# Designing a nanobody against a DUF7718 domain-containing protein

The target, a DUF7718 domain-containing protein from a Chloroflexota bacterium: MKSSREPRRSERFVMTLTLDDEILVHLQRESGAVVKFSVQYRARIRGEWRPIVRFDTAHQHAHKDVCYPDGTQETQELELDNYGIALTHALRDVKMQWEFYRERYERWQNGT

The starting nanobody, numbered sequentially along its chain: QVQLVESGGGSVQAGGSLRLSCAASGSTGLLFYMGWYRQAPGKQRELVAAILLFGPTKYADFVKGRFTISRDNAKNTVYLQMNSLKPEDTAVYYCKAEVLSSRDWGRFYDYWGQGTQVTVSS

Computed backbone of the complex, before any changes:
């Protein structure tokens, strides 16, 4: 059966890494194309959930935000023109590197 | 292109078990979603179970804990363990994959298997 309407699909996923580590994914697609996404690694540190690294398409381009305990963040532009490619990169990057991101955050928090 | 090959279907008496497998080959992208749908004669195709990259699962309400979906990412294969089968589970079961293609500007494409018959007799 053919649908004559192709509404934008909005999807949210939580991917549990450990009891204290998770990846949050928000995704919007339209007719198969990725039109918006957010991939965020969050960790529970000293009893509180903290954003550690976020990839998203805010401000009309893909970028990566490295979050610090004082609430500041360092933004890195991704030179990836296609949001599907950027989403793939983000998912793989966080899945492969979340332990290093957490360690860096904790070192910063401890003053080192 | 992605090709999906189902196996494990067949006939079983009520209360029995079957394990379906679906292997994906030819992928040039990320197998974001893999799942199972079923269609009985005269009915619409309906979701049975789905599993996402890195493990989140979803089950239709009628499954009620009887089926378990799992995934081996190294083999690009999804499995459906079906226990406590009932005659109303009789249907053609289809494997589906939603692939985030790296070739076609990062678009999602749906791929379907040819289906495997599951028949549960009283």
């Amino acid at each position: 059966m053919k649908s004559s309407r192709e509404p934008r699909r909005s999807e949210r996923f939580v991917m549990t890494l450990t009891l204290d580590d998770e990846i949050l994914v928000h995704l919007q697609r339209e007719s198969g194309a990725v039109v918006k996404f957010s991939v965020q690694y969050r960790a529970r540190i000293r009893g509180e959930w903290r954003p550690i690294v976020r990839f998203d398409t805010a401000h009309q381009h893909a970028h990566k935000d490295v979050c610090y305990p004082d609430g500041t963040q360092e933004t890195q532009e991704l030179e990836l023109d296609n949001y599907g490619i950027a989403l793939t990169h983000a998912l793989r990057d966080v899945k492969m590197q979340w332990e290093f991101y957490r360690e860096r955050y904790e070192r910063w928090q401890n003053g080192t | 292109q992605v090709q999906l090959v189902e196996s494990g279907g067949g006939s079983v008496q009520a209360g029995g078990s079957l394990r379906l497998s679906c292997a994906a080959s030819g992928s040039t992208g990320l197998l974001f979603y893999m799942g199972w749908y079923r269609q009985a004669p005269g009915k619409q195709r309906e979701l049975v179970a789905a599993i996402l990259l890195f493990g989140p699962t979803k089950y239709a309400d009628f499954v009620k804990g009887r089926f378990t979906i799992s995934r081996d990412n190294a083999k690009n294969t999804v499995y459906l363990q079906m226990n406590s089968l009932k005659p109303e589970d009789t249907a053609v079961y289809y494997c589906k994959a939603e692939v985030l293609s790296s070739r076609d500007w990062g678009r999602f494409y749906d791929y379907w298997g040819q289906g495997t018959q599951v028949t549960v007799s009283s």

All structures and binding effects here are computed predictions, not measurements.

## Round 1: L30F/P56R

Would L30F/P56R bind less well than the starting nanobody, our first working design?

Prediction: Yes, less well.

The binder's Leu30, in CDR1, grazes Thr88, Leu91 and Arg92 on a target helix, while Pro56, in CDR2, rests on the target's Met15. The variant cannot be placed reliably, so either larger side chain could be responsible.

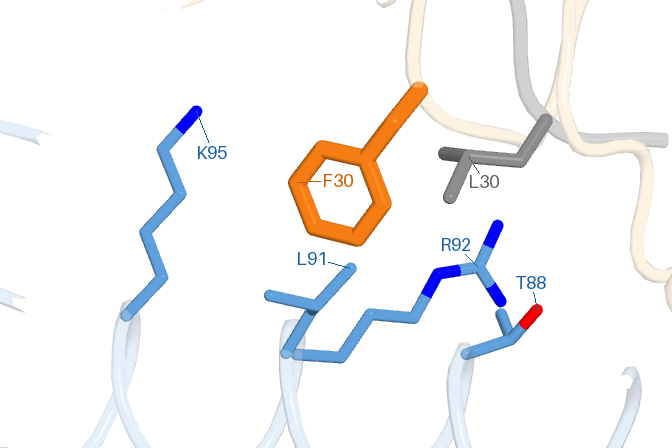
L30F near the target's Thr88, Leu91 and Arg92, with the old side chain gray, the new one orange and target residues blue. In every panel, a dashed line is a polar contact in that particular model; only those that persist from model to model count as bonds in the text.

## Round 2: P56V

Does P56V damage the interface?

Prediction: No, binding likely holds.

Valine lies against the target's Met15 just as proline did, suggesting that another small nonpolar side chain can do this job. With nothing gained, the working design stays.

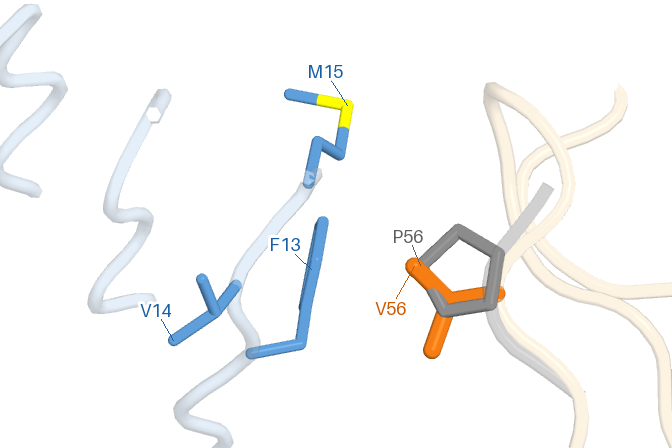
P56V beside the target's Phe13, Val14 and Met15.

## Round 3: P56G/G106L

Is P56G/G106L a stronger or weaker binder than the working design?

Prediction: Weaker.

Glycine removes the side chain that met the target's Met15. In CDR3, leucine adds bulk where Gly106 skimmed the target's Val34, Asn82, Gly84 and Ile85. Lost contact and crowding are both plausible, but no dependable pose distinguishes them.

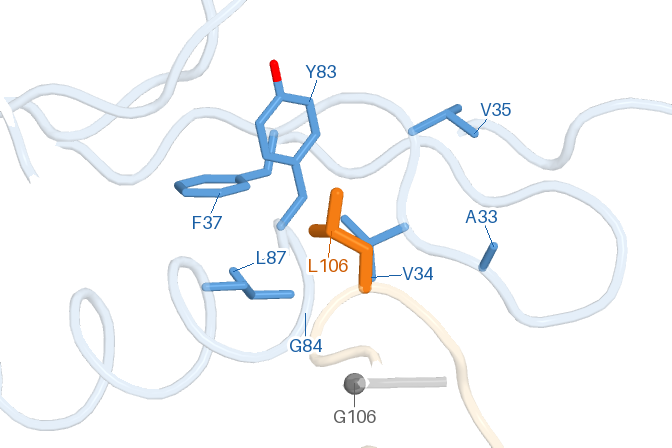
G106L near the target's Val34, Gly84 and Leu87.

## Round 4: F54L/L100F

Which binds more tightly, F54L/L100F or the working design?

Prediction: The working design.

The binder's Phe54 lies against the target's Met15 and Lys95, and Leu100 against Leu87 and Thr88. Both positions stay hydrophobic, yet the variant's placement becomes uncertain. Shape may therefore matter at one or both.

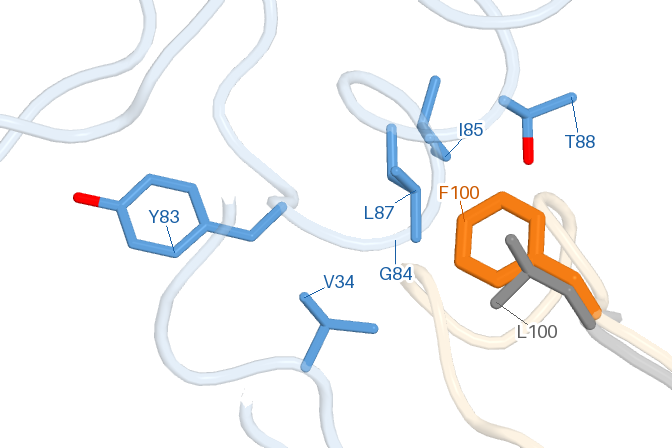
L100F near the target's Gly84, Leu87 and Thr88.

## Round 5: Y33R

Would Y33R bind less well than the working design?

Prediction: No, it would bind better.

Tyr33, in CDR1, had no consistent partner. Arginine forms a salt bridge with the target's Glu11, an acid that lay unfavorably near the binder's Glu98 at the start. This pairing apparently outweighs the like charges of the target's nearby Arg9 and Arg29. The binder's Arg107 also gains contact with Ala33 on the target. Y33R joins the working design.

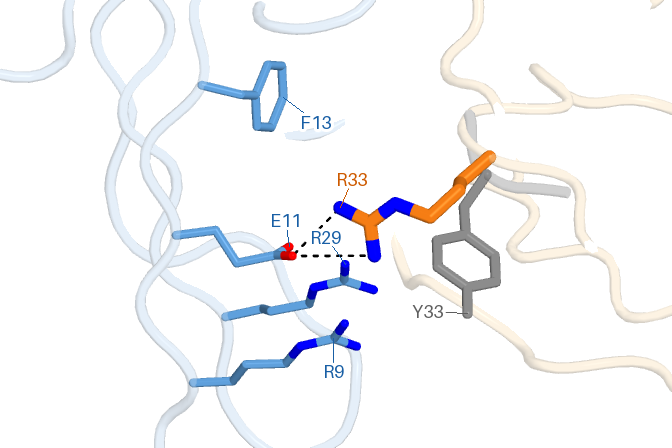
Y33R among the target's Arg9, Glu11, Phe13 and Arg29.

## Round 6: F32G/F108L

Does F32G/F108L harm the interface?

Prediction: Yes, binding likely suffers greatly.

The binder's Phe32 covers the target's Phe13, Leu27 and Leu91. Phe108 lies against Leu27, Arg29, Gly32, Val34 and Leu87, and shares a backbone hydrogen bond with Gly32. No reliable pose remains, and removing both rings probably leaves this largely hydrophobic surface poorly filled.

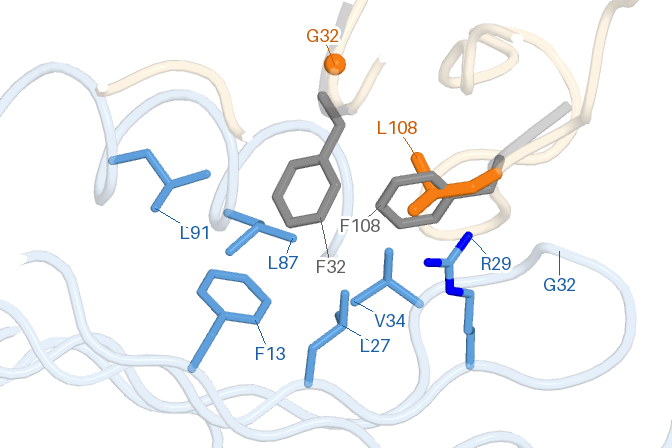
F32G/F108L near the target's Phe13, Leu27, Val34 and Leu91.

## Round 7: L30F/L100W

Is L30F/L100W stronger or weaker than the working design?

Prediction: Much weaker.

Both leucines sit against the target helix, Leu30 at Leu91 and Leu100 at Gly84 and Leu87. Aromatic rings may be too bulky here, echoing rounds 1 and 4, but the pose is uncertain and neither mutation is isolated.

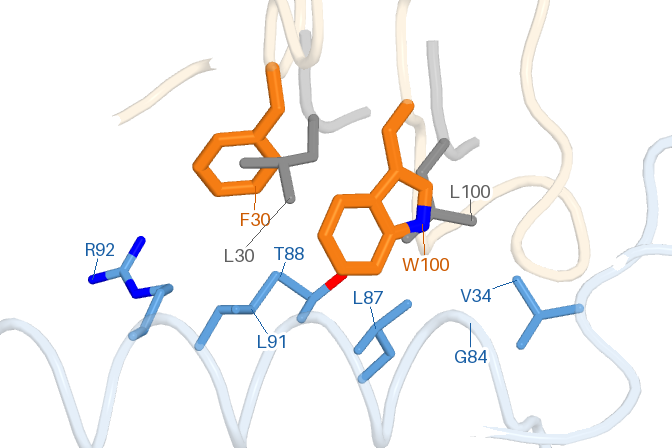
L30F/L100W near the target's Gly84, Leu87 and Leu91.

## Round 8: D104G

Of D104G and the working design, which binds more tightly?

Prediction: The working design, by a wide margin.

Asp104, in CDR3, has no lasting contact with the target, and the variant has no trustworthy pose, so contacts cannot explain this. Glycine might loosen the loop in this particular sequence.

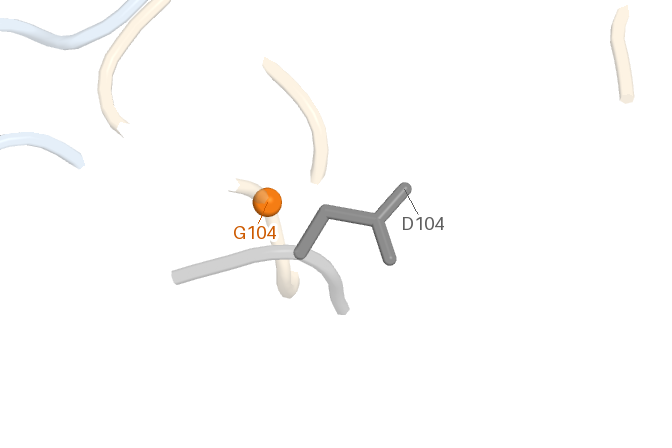
D104G, with no target residue near enough to be drawn.

## Round 9: W105L/F108T

Would W105L/F108T bind less well than the working design?

Prediction: Yes, far less well.

The binder's Trp105 leans on the target's Asn82, while Phe108 spans the patch around Leu27 and Val34. Small, polar threonine seems a poor substitute on that patch. The variant's position is unresolved, though, and W105L may contribute.

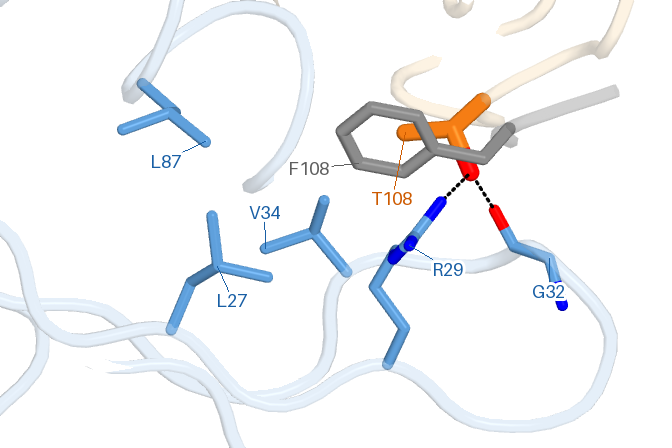
F108T near the target's Leu27, Arg29, Gly32, Val34 and Leu87.

## Round 10: F32L/W105Q

Is the interface damaged by F32L/W105Q?

Prediction: No, binding likely holds.

Leu32 keeps the target's Phe13 but loses Leu27 and Leu91. Gln105 replaces tryptophan's packing on Asn82 with a backbone hydrogen bond to it. Neither ring seems indispensable here, although one change could offset the other. The working design is unchanged.

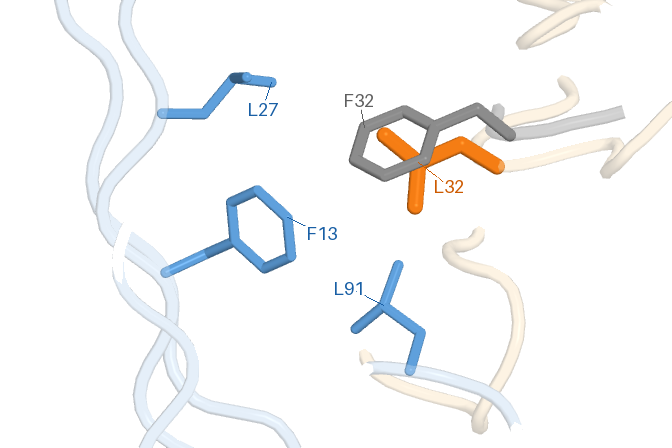
F32L near the target's Phe13, Leu27 and Leu91.

## Round 11: L30I/S102Y

Does L30I/S102Y make a stronger or weaker binder than the working design?

Prediction: A much weaker one.

Leu30 touches the target's Leu91, while Ser102, in CDR3, has no regular partner. Isoleucine branches closer to the backbone and tyrosine adds bulk. Either could disturb its loop, but without a credible pose the cause stays open.

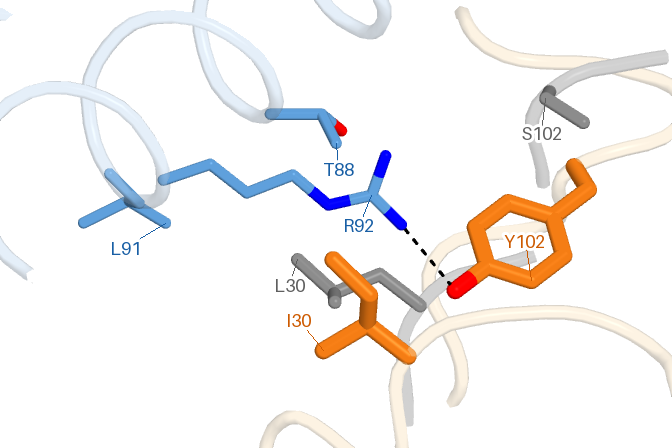
L30I/S102Y, shown with the target's Thr88, Leu91 and Arg92.

## Round 12: F54P

Compare F54P with the working design: which binds more tightly?

Prediction: The working design, by far.

This lone mutation removes the ring that met the target's Met15 and Lys95, and the variant no longer settles convincingly. Proline also constrains the backbone, so lost packing, a distorted CDR2 or both may be at work.

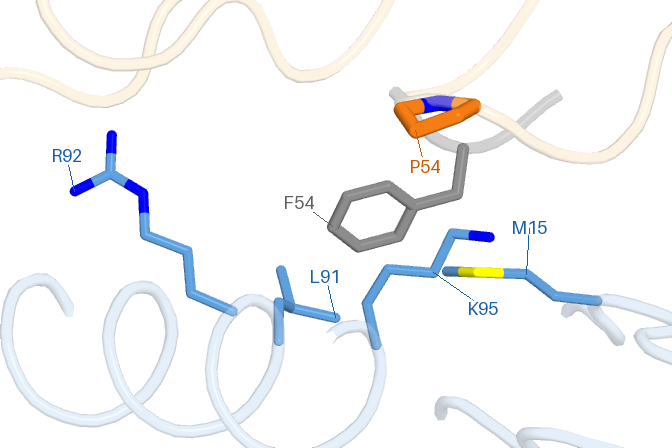
F54P near the target's Met15, Leu91 and Lys95.

## Round 13: L53F/P56N

Would L53F/P56N bind less well than the working design?

Prediction: No, it would bind better.

Leu53 made no persistent contact, whereas Phe53 reaches Leu91 and Lys95 on the target helix. Asn56 hydrogen-bonds to the backbone of the target's Val14, which the side chains of proline and valine cannot do. Either gain could drive the result, despite Trp105 losing its packing on the target's Asn82. Both mutations are carried forward.

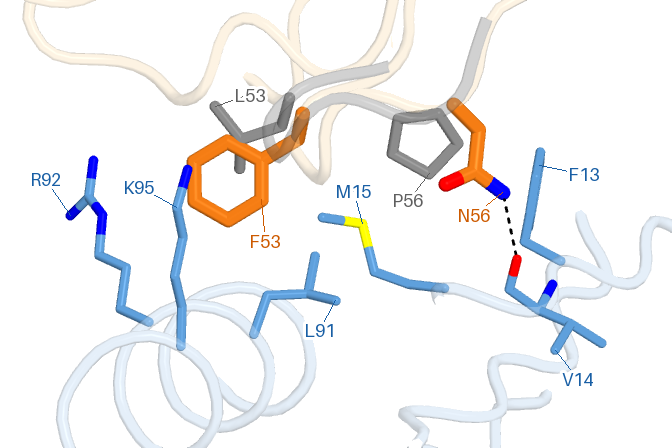
L53F/P56N near the target's Val14, Met15, Leu91 and Lys95.

## Round 14: D104G/W105D

Does D104G/W105D hurt the interface?

Prediction: No, it likely benefits binding.

The backbone hydrogen bond to the target's Asn82 passes from Trp105 to Gly104, where aspartate had no steady contact, and Asp105 only brushes Asn82. Glycine's flexibility may permit this shift. Yet D104G alone fared far worse in round 8, so its effect apparently depends on W105D, the new CDR2 residues or both. The pair enters the working design.

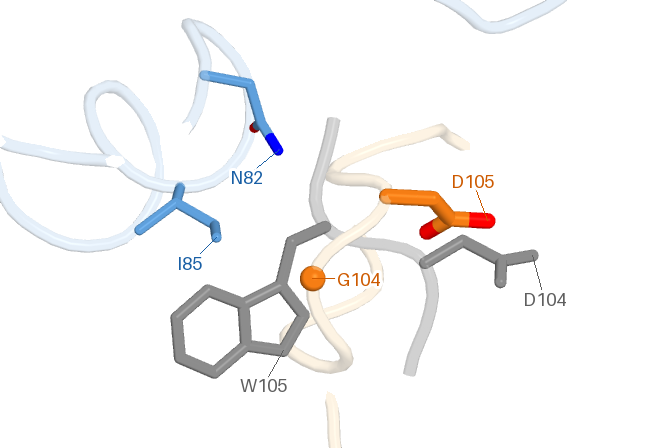
D104G/W105D near the target's Asn82 and Ile85.

## Round 15: F32L/L52N

Is F32L/L52N stronger or weaker than the working design?

Prediction: Weaker.

Leu32 again keeps only the target's Phe13, and polar Asn52 scarcely reaches that ring, which Leu52 packed against. The hydrogen bond to Asn82 moves from the binder's Gly104 to Asp105, and its Glu98 nears the like-charged target Glu11. Since F32L was tolerated in round 10, L52N is the likelier cause, though the surrounding sequence differs.

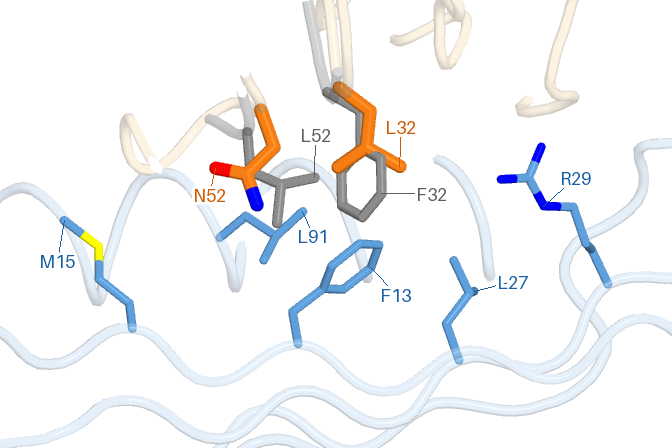
F32L/L52N near the target's Phe13, Leu27 and Leu91.

## Round 16: L30P/R33G

Which holds the target more tightly, L30P/R33G or the working design?

Prediction: The working design, by a large margin.

Glycine removes Arg33's salt bridge with the target's Glu11, and proline replaces the leucine lying on Thr88 and Leu91. With no dependable pose, those losses cannot be separated from possible distortion of CDR1.

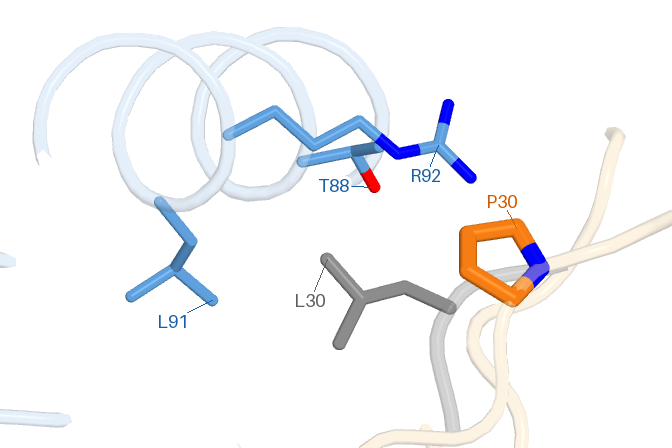
L30P near the target's Thr88, Leu91 and Arg92.

## The final design: Y33R/L53F/P56N/D104G/W105D

The best design comes from round 14 and is predicted to bind far better than the start, with moderate confidence in its modelled interface.

Its sequence: QVQLVESGGGSVQAGGSLRLSCAASGSTGLLFRMGWYRQAPGKQRELVAAILFFGNTKYADFVKGRFTISRDNAKNTVYLQMNSLKPEDTAVYYCKAEVLSSRGDGRFYDYWGQGTQVTVSS

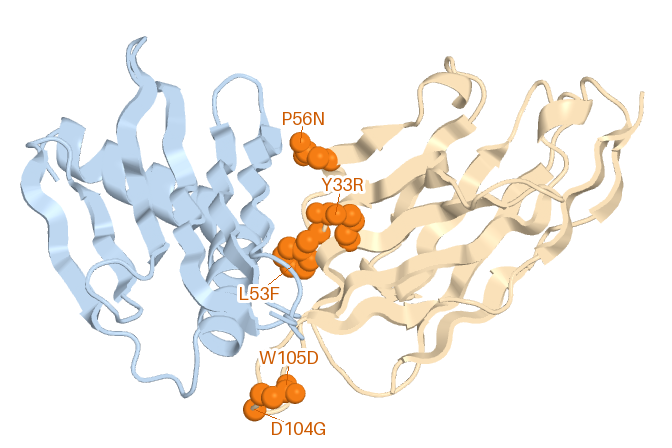
The final complex, with the target pale blue, the binder pale orange and side chains that differ from the start as orange spheres.

## What does this target want from a binder?

The predictions favor hydrophobic coverage of the target's strands and neighboring helix. The binder's Phe108 covers Leu27, Val34 and Leu87, while Phe32 and Leu52 meet Phe13. Phe53 and Phe54 lie on Leu91 and Lys95, with Phe54 also reaching Met15 and Ile23. Leucines at binder positions 30 and 100 fit along the helix.

Around this core, they favor complementary charges: the binder's Arg33 with Glu11, and its Glu98 with Arg29. Hydrogen bonds link the binder's Asn56, Arg107 and Phe108 to the target backbone at Val14, Ser31 and Gly32, respectively, and the Gly104 backbone to Asn82.

They argue against proline at binder position 54, and against D104G without its accompanying mutations. More tentatively, since these changes came in pairs, they discourage shrinking Phe108, replacing Leu30, enlarging Leu100, making Leu52 polar or removing Arg33.